# Designing a minibinder for an AsnC family regulator

The target is an AsnC family transcriptional regulator from an unclassified Mesorhizobium.

Target sequence: MQGSRTARVPRPIFEGSITGVFVEVRLDHTAPHVFDRFAEAVAKAPEIIECHMVIGGFDYLVKARIADMATFQEFLQRVILPLPGVRETHRFASIGDVKPDALLPL

Starting binder: SISYADLSPEDKAAFDRSRRLVRQGPEAMYQGLKLFAENFPDERYAGAADEFLRFLREDLGYRRALISFDGNSMLIVLPLFPNQ

A model of the two together, with the target as the first chain:
Amino acid sequence: MQGSRTARVPRPIFEGSITGVFVEVRLDHTAPHVFDRFAEAVAKAPEIIECHMVIGGFDYLVKARIADMATFQEFLQRVILPLPGVRETHRFASIGDVKPDALLPL
Amino acid sequence: SISYADLSPEDKAAFDRSRRLVRQGPEAMYQGLKLFAENFPDERYAGAADEFLRFLREDLGYRRALISFDGNSMLIVLPLFPNQ
């Protein structure tokens, strides 16, 4: 039993690997109660740390935490696309600031 | 710029309808914000837009809500989670 801190353990995997990503989401506005259902599902998704309703281009800007950008497509398929009413996901940019994939740290 | 007090009776009714809608949960909120942007689309309405933003922030508690104009377009951003 080593009481020494596990400095040799790959802490960067647990702390330095977390990446914030932004996803622009458009919903199918013809689906009944879609905004209510989307908001409820987002509130239950632990990977989603911010969600902004947007008027002026798309419907929501979602900020999420993922392990790294290499896992982004899996995240999109597993977390975002199953959300109620999601019709399109474009661009991974913050409002007016960030192009998602243009700033990948890799 | 045009404030709420300067609006025509029809435009005041549209403003008030948007205020009522944004209190009623995400579905109505989307419609209320969308109608606001359609009815007051540009910088001539900066005064009314500032009053509406103050309502969102102060009366409804969306402290990080934003309203911005980009030429002939309005951008409204409303954080759904009340924390920062």

All structures and binding changes described here come from computation, and none from experiment.

## Round 1

Problem: Is the binder with Y30V and L75T predicted to hold the target as well as before?

Solution: Yes, about as well, so the starting design remains the template. Binder Val30 keeps tyrosine's contacts with target Phe35 and Met53 but loses His29, Ile55 and a hydrogen bond to Asp59. Binder Lys34 now meets target Ile55, perhaps compensating, while binder position 75 stays peripheral.

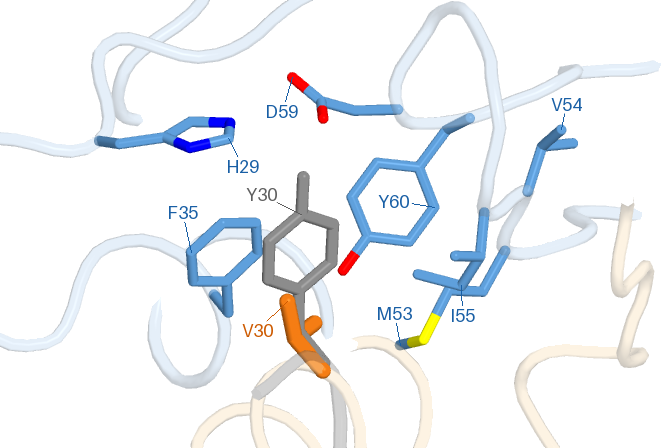
Y30V near target His29, Phe35, Met53 and Asp59, with the old side chain gray, the new orange and target residues blue. Dashes in these pictures mark polar contacts in a single prediction; the text goes by what most predictions agree on, which may be fewer bonds.

## Round 2

Problem: Will E27K and L80Y strengthen predicted binding?

Solution: No, they weaken it. Binder Glu27 hydrogen-bonds to the backbone of target Val34, Phe35 and Asp36, apparently capping a helix, a role unsuited to lysine. Those bonds vanish, binder Tyr80 loses the backbone bond to target Cys51, and the binder shifts.

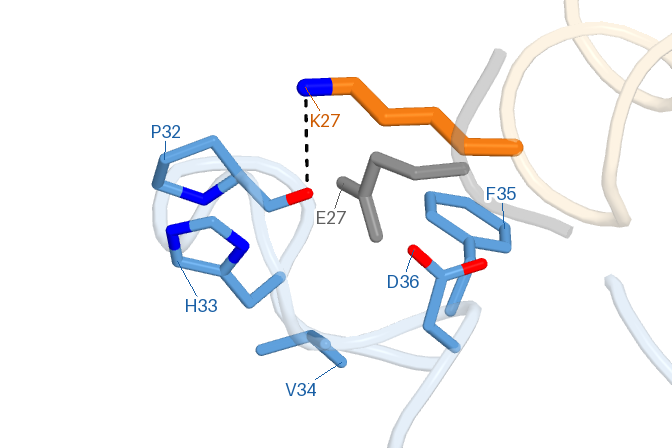
E27K beside target Val34, Phe35 and Asp36.

## Round 3

Problem: Any computed binding penalty from E27V and L75N?

Solution: Yes, a large one. The binder cannot be placed reliably, so contacts offer no explanation, though valine's side chain cannot supply the hydrogen bonds of binder Glu27.

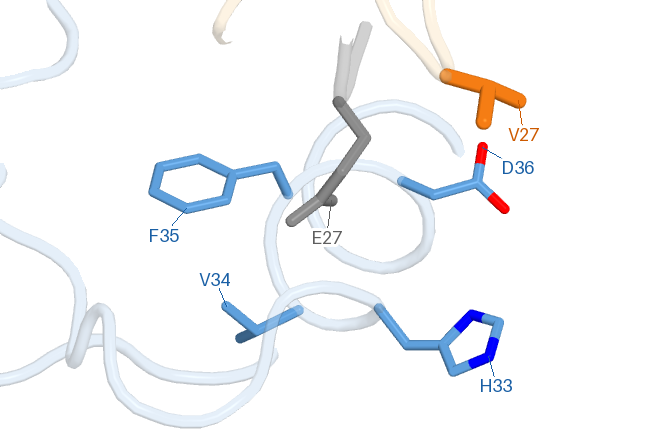
E27V beside target His33 through Asp36.

## Round 4

Problem: Do L75V and L78I undermine the template's modelled binding?

Solution: No, they build on it, and both enter the template. Binder Ile78 keeps its backbone bond to target Met53 and adds packing there, while binder Val75 only grazes target Ile55. Both side chains are beta-branched, which may steady their strand.

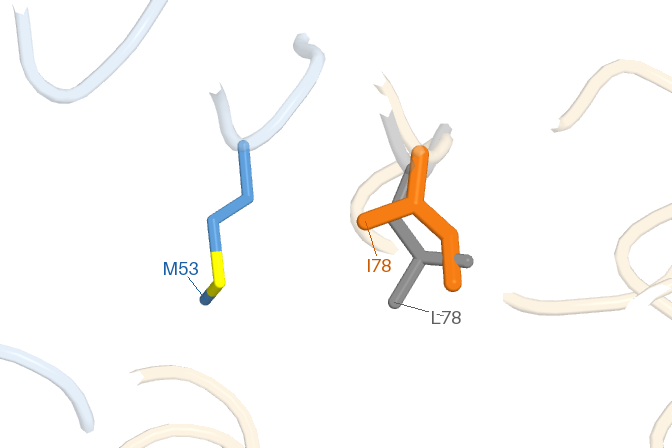
L78I beside target Met53.

## Round 5

Problem: After P79F and F81L, is the binder expected to attach better?

Solution: No, far less well. Binder Phe79 adds contact with target Glu50, and binder Leu81 trades target Ala43 for Ile48, Glu50 and Cys51. Binder Leu80 leaves target Ala39 and Val42, suggesting that the loop's withdrawal from this helix outweighs the gains.

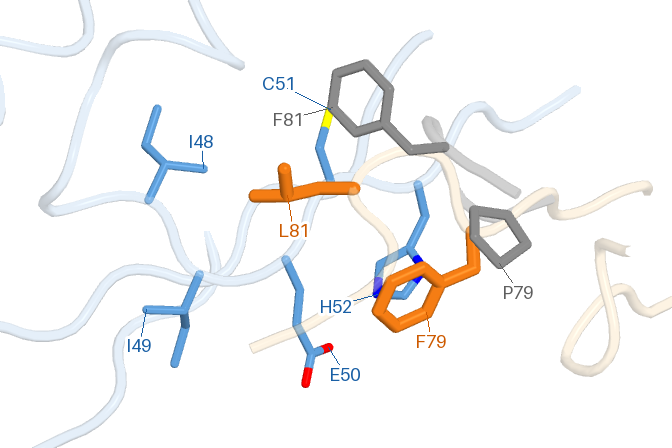
F81L and P79F near target Ile48 through His52, with the old binder laid onto the new pose.

## Round 6

Problem: Does the variant with P26G, E27Y and V77A still hold on as well in the prediction?

Solution: No, much less well. Binder Gly26 lacks the ring that rests on target Phe35, Asp36 and Ala39, and binder Tyr27 loses the capping bonds. Binder Ala77 gives up packing against target His52, Val54 and Leu104. Any of these losses could contribute.

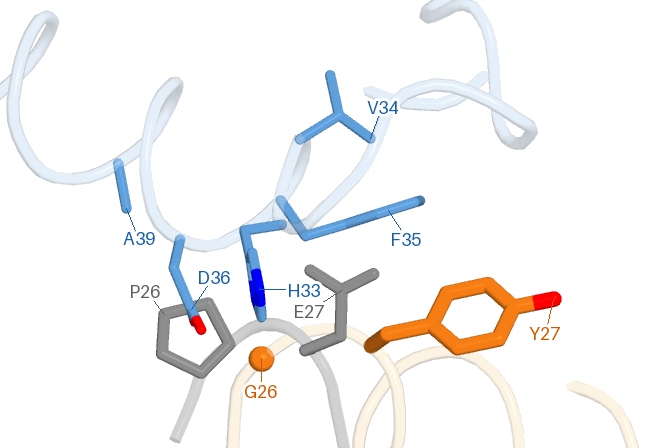
E27Y and P26G beside target Phe35, Asp36 and Ala39.

## Round 7

Problem: Will E27D and A37I let the modelled binder engage more strongly?

Solution: No, about as strongly, and the template stands. Binder Asp27 still bonds to the target helix backbone, suggesting that a shorter carboxylate suffices. Binder Ile37 adds packing against target Ile55 without evident net benefit.

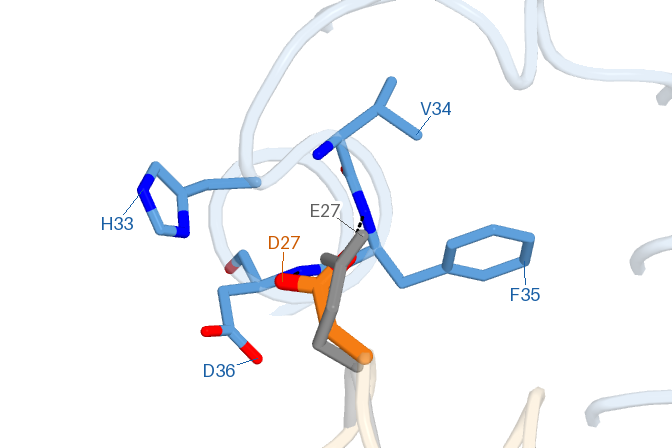
E27D beside target His33 through Asp36.

## Round 8

Problem: Any predicted binding penalty from Y30Q and D70K?

Solution: None; it's a bonus, and both join the template. Binder Gln30 keeps target Phe35 and Met53 while releasing His29 and Ile55. Binder position 70 reverses charge but makes no lasting target contact either way. The contacts do not explain the gain.

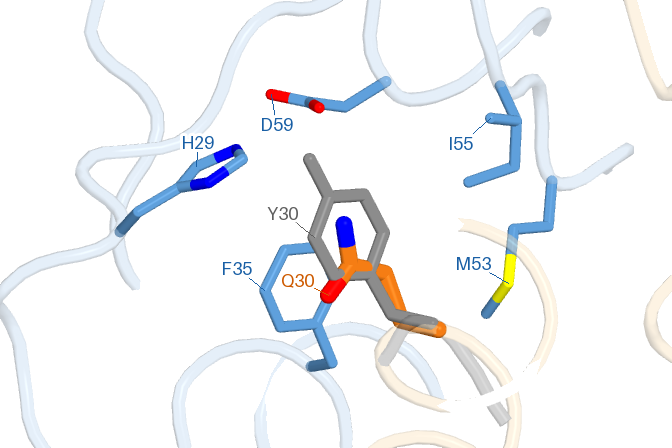
Y30Q near target His29, Phe35, Met53 and Ile55.

## Round 9

Problem: Do A65P, S68E and V77A undercut the template's computed binding?

Solution: No, they improve it, and all are carried forward. Binder positions 65 and 68 lie off the interface, and binder Ala77 keeps target His52 but loses Val54. The benefit may be indirect: binder Leu33 gains target Met53, and binder Phe81 gains target Ile48 and Ile49.

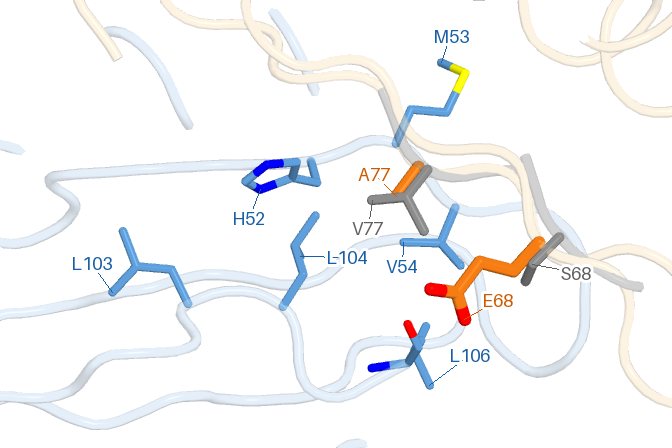
V77A and S68E, shown with target His52, Val54 and Leu104.

## Round 10

Problem: Would you expect better attachment after P26L and Q30Y?

Solution: No, predicted attachment is far worse. Binder Leu26 keeps target Phe35 but loses Asp36 and Ala39, and neighboring binder Glu27 loses its bonds to target Asp36. Binder Tyr30 trades target Phe35 for His29 and Ile55. Proline's compact ring may be what seats the cap.

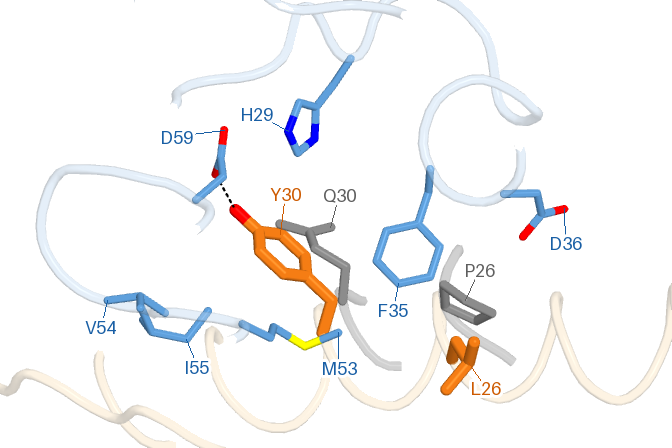
Q30Y and P26L near target His29, Phe35, Asp36 and Met53.

## Round 11

Problem: With E27D and M29L, is the predicted hold as good as before?

Solution: Yes, about as good, and neither is adopted. Binder Asp27 retains part of the capping, and binder Leu29 lies against target Met53 as methionine does. Both mutations preserve the local chemistry, which probably explains the tolerance.

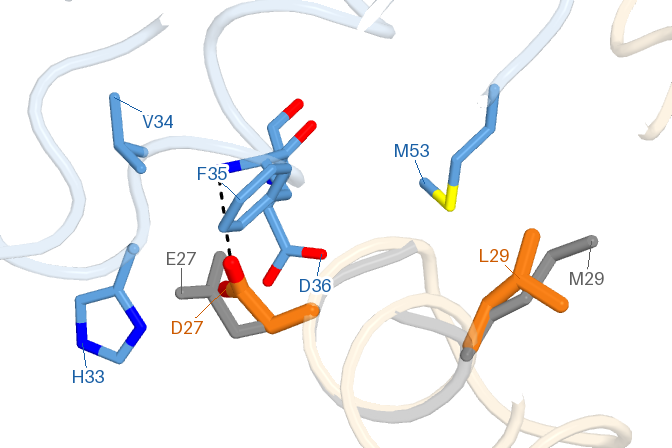
E27D and M29L near target Phe35, Asp36 and Met53.

## Round 12

Problem: Will I76V and I78W make the computed engagement stronger?

Solution: No, much weaker. Both positions keep their backbone bonds to the target strand, but binder Ala77, Leu80 and Phe81 lose target His52, Met53 and Ile48, respectively. Bulky tryptophan may disturb the neighboring fit, though the smaller valine could also matter.

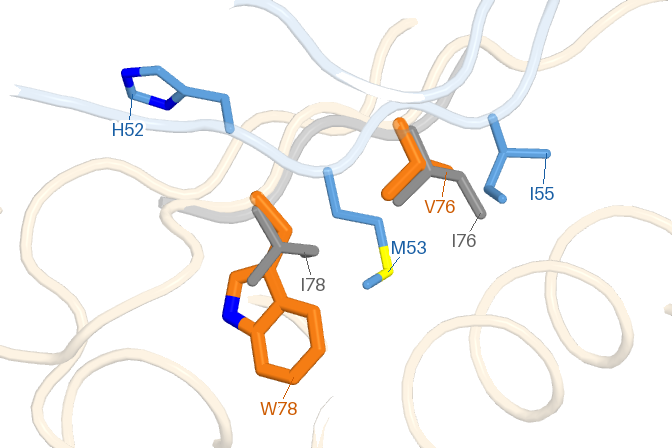
I76V and I78W beside target His52, Met53 and Ile55.

## Round 13

Problem: Any cost to modelled binding from P26G, E27D and F81R?

Solution: Yes, a heavy one. Binder Phe81 covers a largely nonpolar target patch including Val42, Ala43, Ile48 and Ile49, which charged arginine abandons. Binder Gly26 only brushes the target helix. Since E27D is tolerated in earlier combinations, the other mutations are likelier causes.

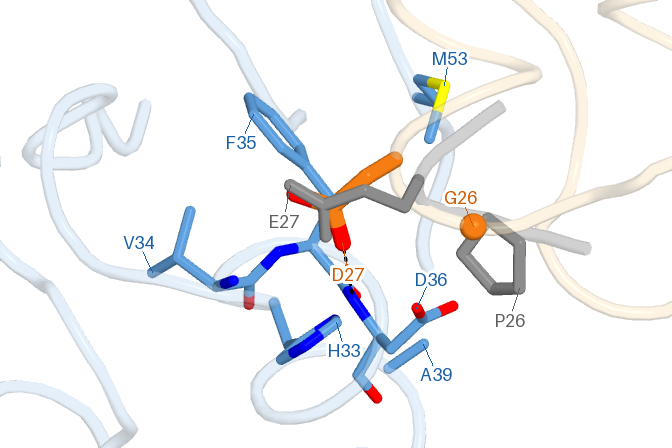
E27D and P26G near target Phe35, Asp36 and Ala39.

## Round 14

Problem: Do I76L and A77N undermine the template's predicted grip?

Solution: Yes, severely. Binder Leu76 makes its backbone bond with target Met53 instead of Ile55, suggesting that the strand slips out of register. Binder Asn77 hydrogen-bonds to target His52, but binder Leu80 and Phe81 both lose hydrophobic contacts.

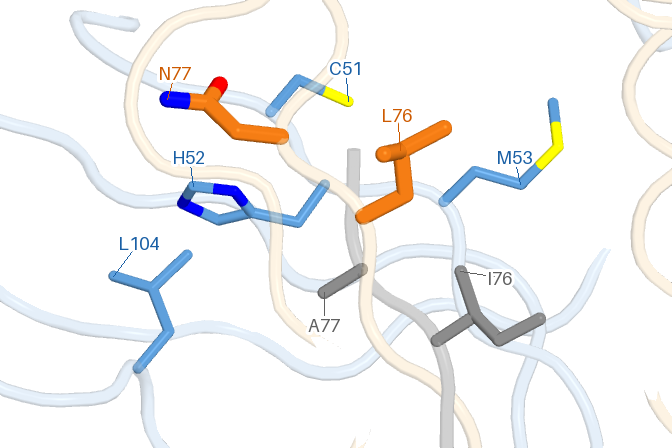
I76L and A77N near target His52 and Met53, with the old binder laid onto the new pose.

## Round 15

Problem: After E27D, Q30L and L33F, is the binder predicted to attach better?

Solution: No, far less well. No dependable bound structure emerges to show why. In the template, binder Gln30 and Leu33 both touch target Met53, so crowding by phenylalanine is one possibility.

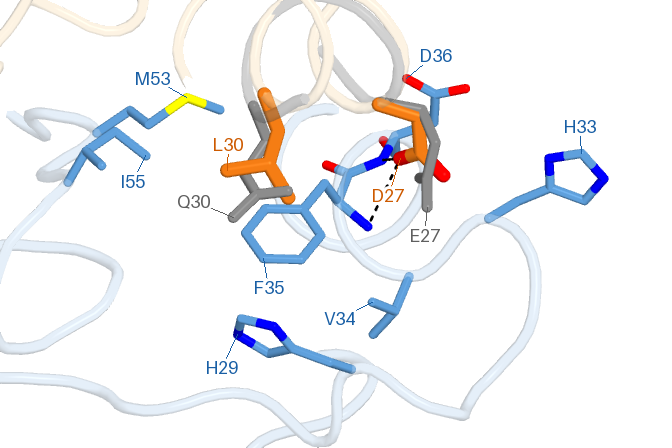
E27D and Q30L near target Phe35, Asp36 and Met53.

## Round 16

Problem: Does the variant with L80Y and Q84S keep its modelled hold?

Solution: No, it holds far less well. Binder Tyr80 keeps leucine's contacts and adds target Ala39, while binder Ser84 loses glutamine's packing against target Glu50 and hydrogen bonds to Cys51 and His52. Those losses may be responsible, though tyrosine could also fit poorly.

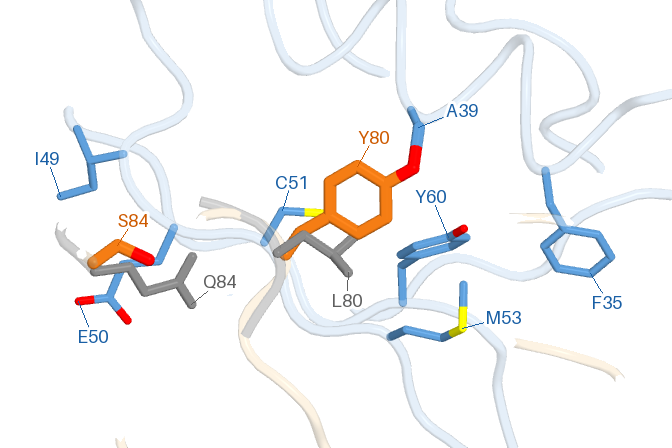
L80Y and Q84S near target Ala39, Glu50, Cys51 and Tyr60.

## What the predictions favor

The best design comes from round 9 and carries Y30Q, A65P, S68E, D70K, L75V, V77A and L78I. It is predicted to bind far better than the start, with a confidently modelled interface.

Final binder: SISYADLSPEDKAAFDRSRRLVRQGPEAMQQGLKLFAENFPDERYAGAADEFLRFLREDLGYRRPLIEFKGNSMVIAIPLFPNQ

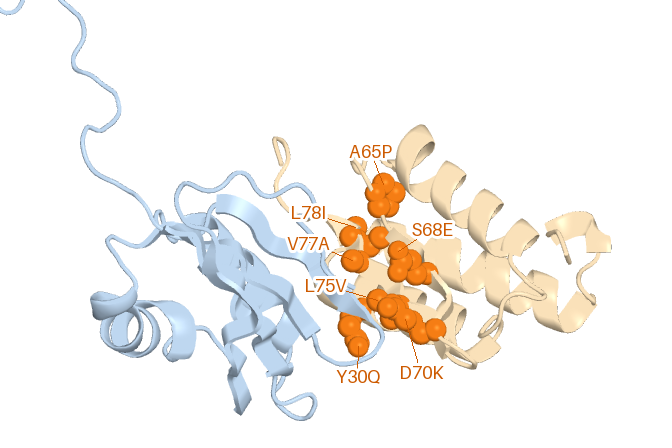
The final complex, with the target pale blue, the binder pale orange and side chains that differ from the start as orange spheres.

Because mutations come in groups, individual preferences are inferences. At the target helix around Phe35, the predictions favor binder Pro26 for compact packing and a carboxylate at binder position 27 for backbone capping, despite the nearby negative charge of target Asp36. Target Met53 is suited by medium-sized binder side chains: methionine or leucine at 29, glutamine at 30 and leucine at 33.

Along the target strand, they favor backbone pairing of binder Ile76, Ile78 and Leu80 with target Ile55, Met53 and Cys51. Binder Phe81 supplies an aromatic ring for the nonpolar patch, and binder Gln84 adds hydrogen bonds.

The combinations to avoid in the binder are those that replace Pro26 or Phe81, remove the acid at 27, shift the strand's register, or put large aromatics at 78 or 80.